User: The target is the Cu(I)-responsive transcriptional regulator from Pseudohongiella nitratireducens.

Target sequence: MSMINIGEAARQSGVSAKMLRHYEQIGLIEPATRSDSGYRLYTPAAISTLIFIRHARDLGFSTAQISDLLHLRNDPQRASSEVKSVAEDHLQELHEQQQRLTQMISMLQEMISQCPGGNNPDCAILKKIDSMEAS

Starting nanobody, numbered sequentially: QVQLQESGGGLVQAGGSLRLSCAASGSIFSFARLGWYRQAPGKQRELVAAILATRRTKYANSVKGRFTISRDNAANTVYLQMNSLKPEDTAVYYCNVPKIGVDGSKTDYWGQGTQVTVSS

Here is the predicted structure of the unmutated complex.
Amino acid sequence: MSMINIGEAARQSGVSAKMLRHYEQIGLIEPATRSDSGYRLYTPAAISTLIFIRHARDLGFSTAQISDLLHLRNDPQRASSEVKSVAEDHLQELHEQQQRLTQMISMLQEMISQCPGGNNPDCAILKKIDSMEAS
Amino acid sequence: QVQLQESGGGLVQAGGSLRLSCAASGSIFSFARLGWYRQAPGKQRELVAAILATRRTKYANSVKGRFTISRDNAANTVYLQMNSLKPEDTAVYYCNVPKIGVDGSKTDYWGQGTQVTVSS
Repeated sequence: MSMINIGEAARQSGVSAKMLRHYEQIGLIEPATRSDSGYRLYTPAAISTLIFIRHARDLGFSTAQISDLLHLRNDPQRASSEVKSVAEDHLQELHEQQQRLTQMISMLQEMISQCPGGNNPDCAILKKIDSMEAS
Repeated sequence: QVQLQESGGGLVQAGGSLRLSCAASGSIFSFARLGWYRQAPGKQRELVAAILATRRTKYANSVKGRFTISRDNAANTVYLQMNSLKPEDTAVYYCNVPKIGVDGSKTDYWGQGTQVTVSS
């Protein structure tokens, strides 16, 4: 199998060299094999794994969820229900975030509608932010 | 590279309780799947409990409701609380940390094991 260095692995996977080292340091993946000169070496399978991690991060999966998905991906005895459960938990988190974003948008729209926007230093937005309850 | 040390085994009467601990050195625990396995004489090593990075848990049917796996990431330690012990729980208990290589390879790290003996 041909092996490539960390720079080329980053280029092919879209995962920066800094992030590759970070994933190794935090234990998400084991460190890559090293050459006799000490350089990290990556196989095509490694590139596939890095692309998977990047795609999972793009969907907003946490590092812990990505670790669970990696173990399931590597397990030929996996049950589809286990993968589905990880995805369903994540979807629920995204729905909760969506609700919080909707509330923030509504609050800002109201604040903006109440602010005249001129040169006056008195601003309903600043006063509202000063008086908001923590959520 | 990961070294695992189990403790807390021993002899206990049926119906009793034990708490196993497994301390890790040489690696970060926070994003690892952690497991307890056991092997009785003449039997294959079997999964007892696992706790995933998300803290989801899995248990063998024979121990559900009696055993609880937990983790303390700050202490690099995984625990197995064993209640209502039965003679059939007698085995050597092993701590396990599977690691996934970037190339998809799997490396299982094991402790040396701790003996649990349940007398009737």

All structures and outcomes here are computed predictions rather than measurements.

What does the nanobody substitution K99H do in the first step?

Expert: It is predicted to weaken binding, so the starting design remains the reference. In CDR3, H99 still lies against target E30 and adds a hydrogen bond, but binder V102 loses contact with target A32. Giving up a positive charge beside a glutamate may be the cost.

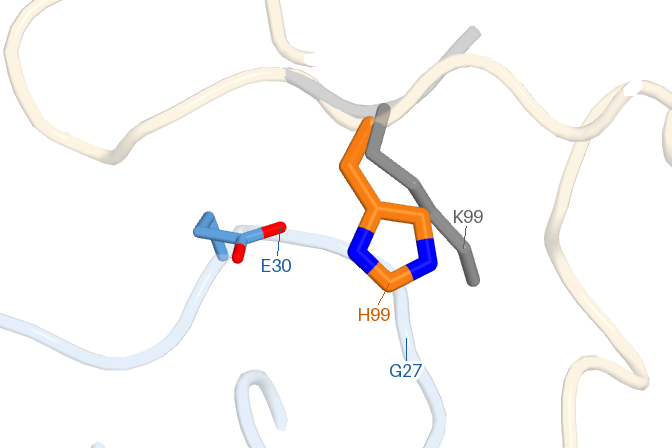
K99H near target G27 and E30, with the old side chain gray, the new one orange and target residues blue. Each close-up shows one of several predicted models, with close polar atoms joined by dashes; the text goes by what most predictions agree on, which may be fewer bonds.

User: What about K58R, in CDR2?

Expert: The score is essentially unchanged, and the reference stays. K58 forms a salt bridge with target E82, while arginine's broader charged group also reaches target D75. Binder R56 gains a hydrogen bond to target S85, but binder P98 packs less against target H71.

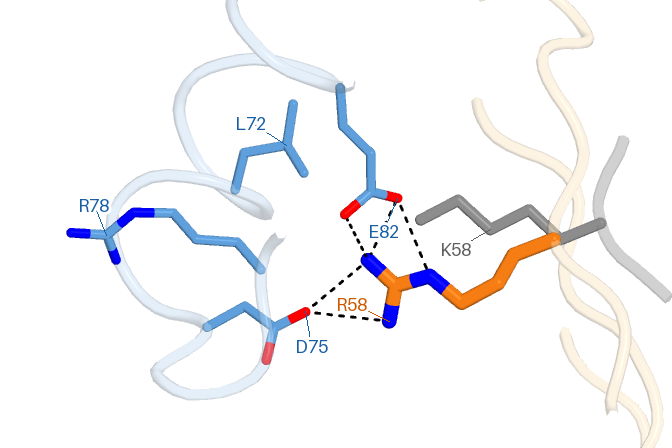
K58R with target L72, D75, R78 and E82.

User: And F31L together with K58R?

Expert: The pair is superior by the score and becomes the reference. In CDR1, L31 keeps phenylalanine's contacts with target I26, T63 and A64 and its backbone hydrogen bond to S67, and adds target L28. Since K58R alone is neutral, the gain probably comes from leucine fitting this largely nonpolar patch better.

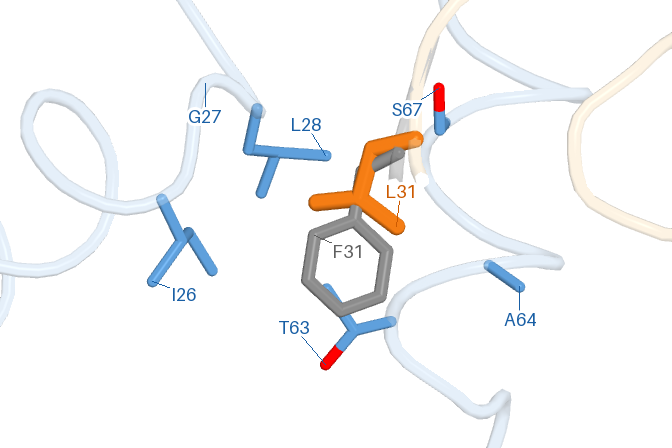
F31L among target I26, L28, T63, A64 and S67.

User: What happens with K106A, in CDR3?

Expert: Predicted binding holds level, so it is not kept. The lysine has no stable target contact to lose, and alanine only grazes target N74.

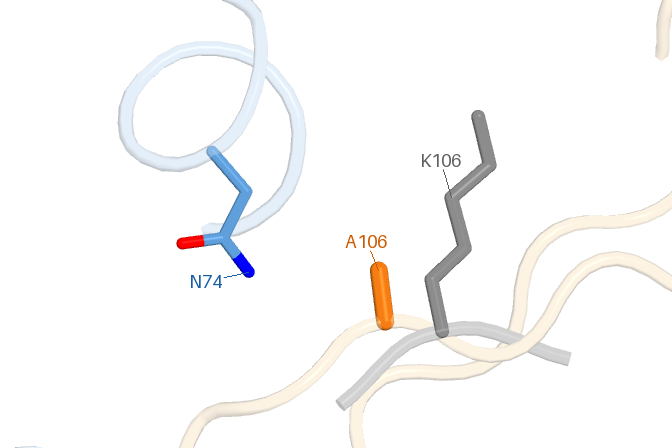
K106A beside target N74.

User: How do L31G, R58K and G101R fare?

Expert: They are predicted to weaken binding greatly and are dropped. Glycine at 31 gives up the packing on target I26, L28, T63 and A64, and K58 loses target D75, while R101 in CDR3 settles against target E30. Stripping away the leucine side chain is the likeliest cause, though this step does not isolate it.

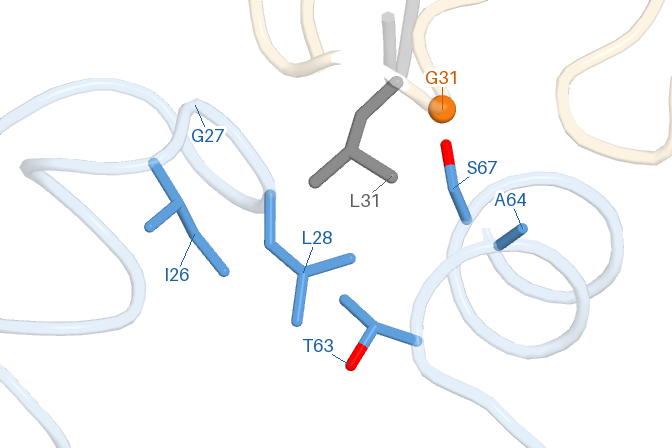
L31G with target I26, L28, T63, A64 and S67.

User: What does R56K do in CDR2?

Expert: It is computed to be favorable and joins the reference. Like arginine, lysine lies against target S85 and V86, hydrogen-bonds to S85 and forms a salt bridge with D89. It even loses a hydrogen bond to the S85 backbone, so the contacts do not explain the gain.

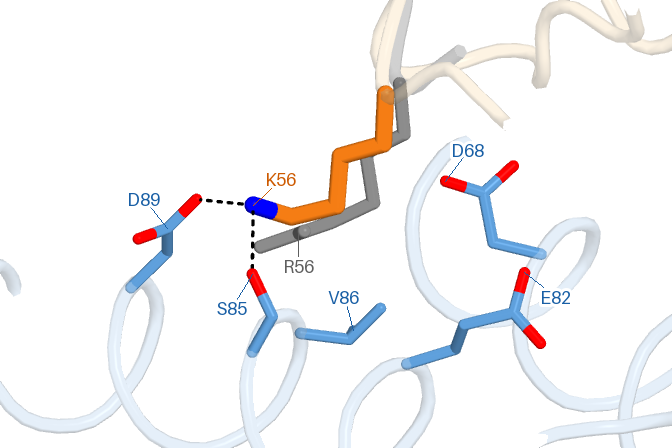
R56K near target E82, S85, V86 and D89.

User: What about L31Y, L52K and T54V?

Expert: This set is far inferior by the score, and the reference stands. The bulkier Y31 loses target L28. In CDR2, V54 lacks the hydroxyl with which threonine hydrogen-bonds to target D68. K52 gains a salt bridge to target E82, but binder K56 loses its packing on target S85 and V86, and binder R58 loses target D75. Crowding of positive charges may contribute, but the effects cannot be separated.

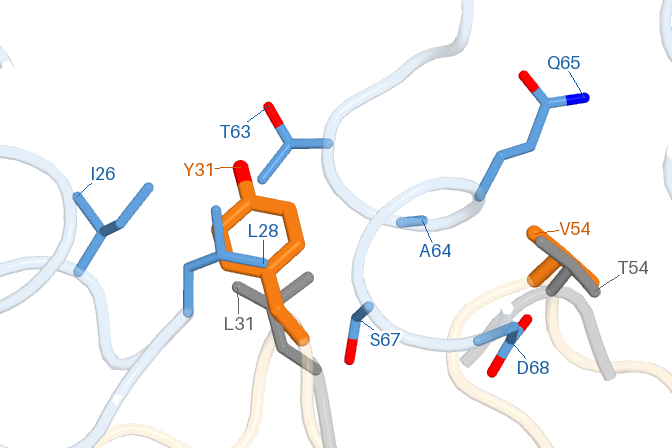
L31Y and T54V with target I26, L28, A64, Q65 and D68.

User: And R33T with D103T?

Expert: Together they are computed to be unfavorable and are discarded. In CDR1, T33 still touches target H71, as arginine does. In CDR3, T103 trades faint contacts with target T43, A45 and A46 for a hydrogen bond to E30. Binder I100 loses target H71, and binder V102 loses target Y42 and its backbone hydrogen bond to T49, suggesting that the loop is less well seated.

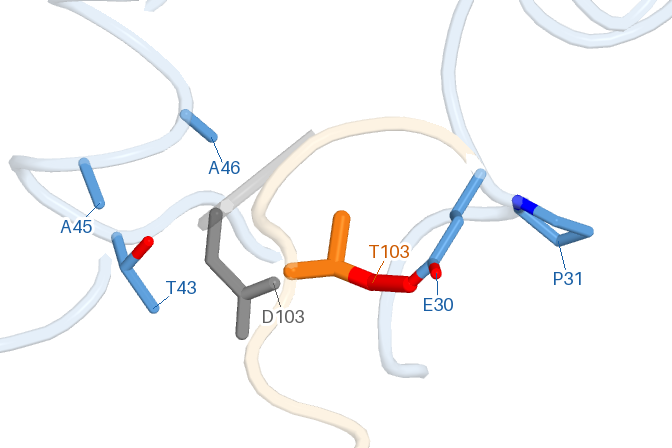
D103T with target E30, T43, A45 and A46.

User: What does K106A do now that the reference carries K56?

Expert: It is computed to be neutral and is left out. Only a faint contact with target N74 disappears, while the backbone of binder G104 gains a hydrogen bond to that residue.

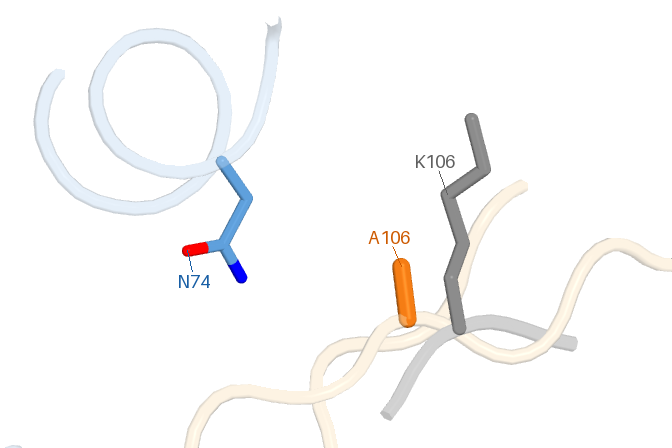
K106A near target N74.

User: How about P98E, K99H and T107R, all in CDR3?

Expert: The combination is predicted to strengthen binding and becomes the reference. Where proline only brushes target H71, E98 rests against it and makes a backbone hydrogen bond. H99 stays on target E30, and R107 packs and forms a salt bridge there, where threonine has no lasting contact. K99H alone is unfavorable in the starting design, so R107 may be replacing the lost charge, but no single substitution can take the credit.

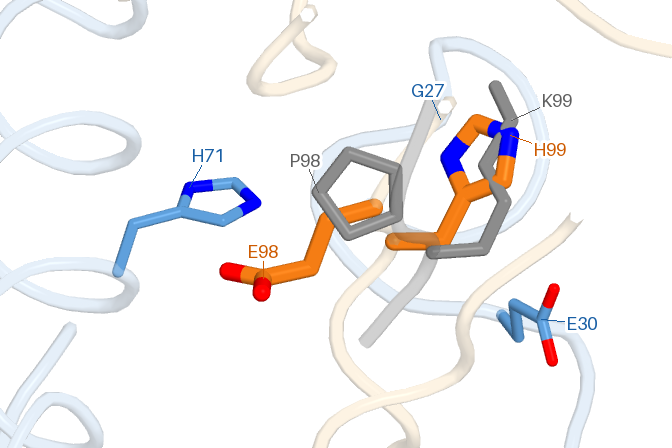
K99H and P98E with target G27, E30 and H71.

User: What follows from G101L with K106A?

Expert: The score hardly moves, so neither is kept. L101 lies against target E30, which glycine only grazes, while A106 gives up most of lysine's contact with target N74. Both changes appear to be tolerated.

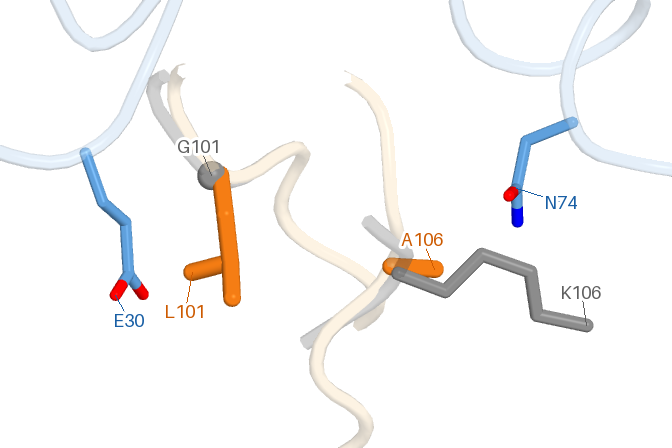
G101L and K106A with target E30 and N74.

User: And K56L, R58K and H99R?

Expert: They are inferior by the score, leaving the reference in place. L56 touches target E82 but loses S85, V86 and the D89 salt bridge, and K58 loses target D75. R99 forms a salt bridge with target E30 as binder R107 loses its own. The likely picture is weaker charge pairing in CDR2 with no net gain in CDR3.

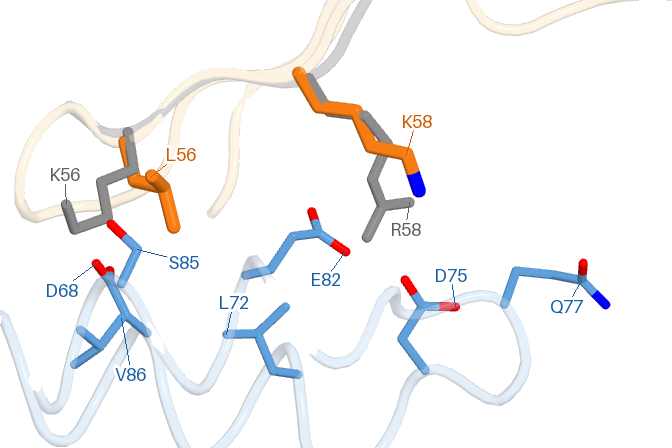
K56L and R58K with target D75, E82, S85 and V86.

User: What about K106A alone, with E98, H99 and R107 present?

Expert: Predicted binding is again about the same, and the lysine stays. Its packing on target N74 fades, as does the backbone hydrogen bond from binder G104 to N74, so these contacts seem to matter little.

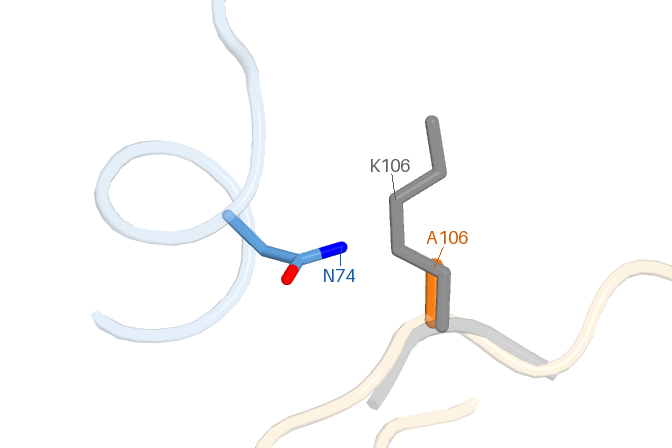
K106A next to target N74.

User: How do R55G, K56L and G101L compare?

Expert: They are level with the reference by the score and are not adopted. Position 55 in CDR2 makes no lasting contact either way. L56 again trades target S85, V86 and D89 for E82, while L101 lies against target E30. Either the K56 contacts are dispensable or the other substitutions compensate, so K56L alone cannot be blamed for the earlier decline.

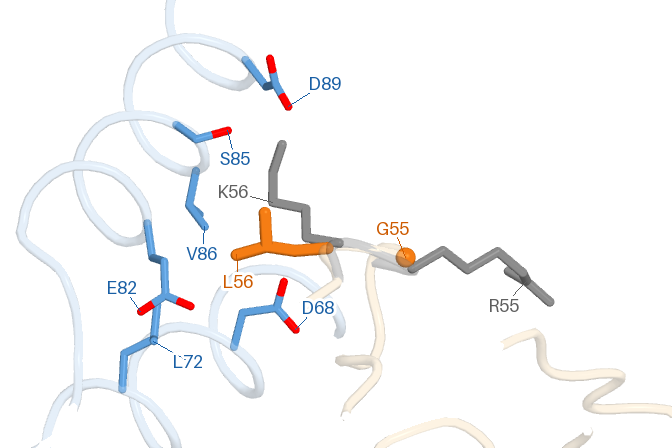
K56L and R55G with target E82, S85, V86 and D89.

User: What do I28G and R107L do?

Expert: They are computed to be neutral, and the reference is unchanged. In CDR1, G28 keeps only a trace of isoleucine's contact with target I26. L107 still packs against target E30 without a salt bridge, which suggests that this charge pair is not essential.

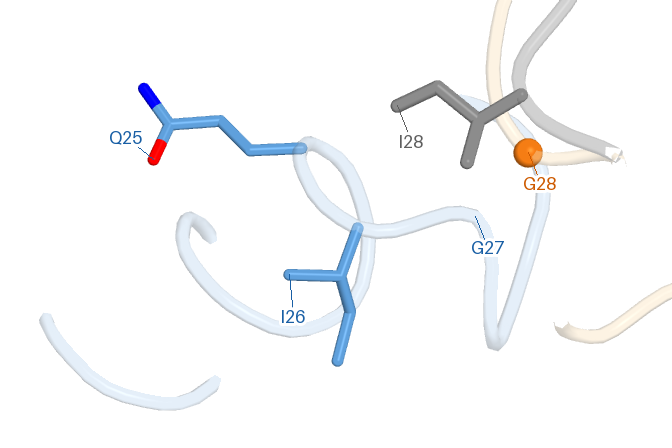
I28G with target Q25, I26 and G27.

User: And G101L by itself?

Expert: It makes no real difference to the score and is not kept. Leucine adds packing on target E30, binder H99 gains a hydrogen bond there, and binder D103 meets target A45. A nonpolar side chain may have little to gain against a glutamate.

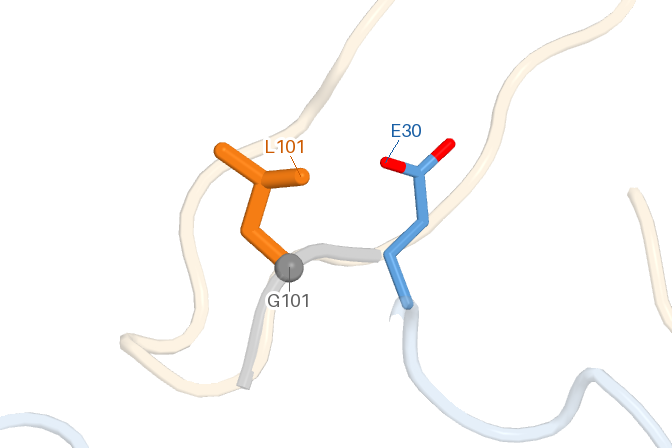
G101L beside target E30.

User: Which design is best overall, and what does this target want?

Expert: The best carries F31L, R56K, K58R, P98E, H99 from K99H, and T107R. It is far superior to the start by the score, with a confidently predicted interface.

Final sequence: QVQLQESGGGLVQAGGSLRLSCAASGSIFSLARLGWYRQAPGKQRELVAAILATRKTRYANSVKGRFTISRDNAANTVYLQMNSLKPEDTAVYYCNVEHIGVDGSKRDYWGQGTQVTVSS

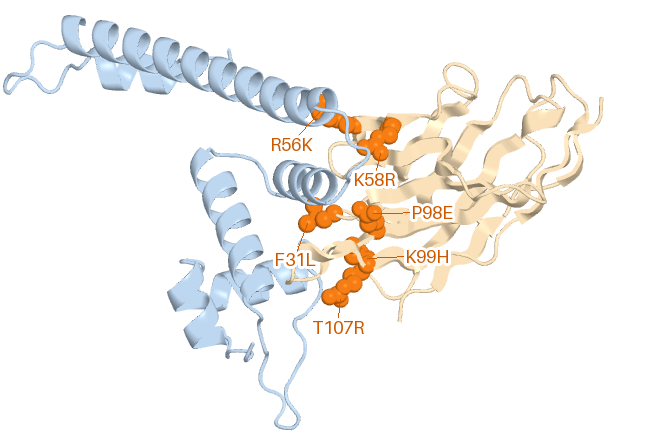
The final complex, with the target pale blue, the binder pale orange and side chains that differ from the start as orange spheres.

In CDR1, the predictions favor a medium-sized aliphatic side chain, leucine, at binder position 31, against target I26, L28, T63 and A64. In CDR2, they favor keeping L52 and the hydroxyl of T54 at target D68, with K56 facing target D89 and R58 facing D75 and E82. Lysine beats arginine at 56, although neither salt-bridging residue is shown to be indispensable.

In CDR3, they favor E98, H99 and R107 as a set around target H71 and E30. Binder I100 anchors the loop through a backbone hydrogen bond to target E30, and the nonpolar V102 sits among target I29, A32, Y42 and A46. Binder positions 101 and 106 tolerate leucine and alanine respectively, without benefit.

The predictions argue against K99H alone and against combinations that put glycine or tyrosine at 31, remove the hydroxyl at 54, or unseat I100 and V102.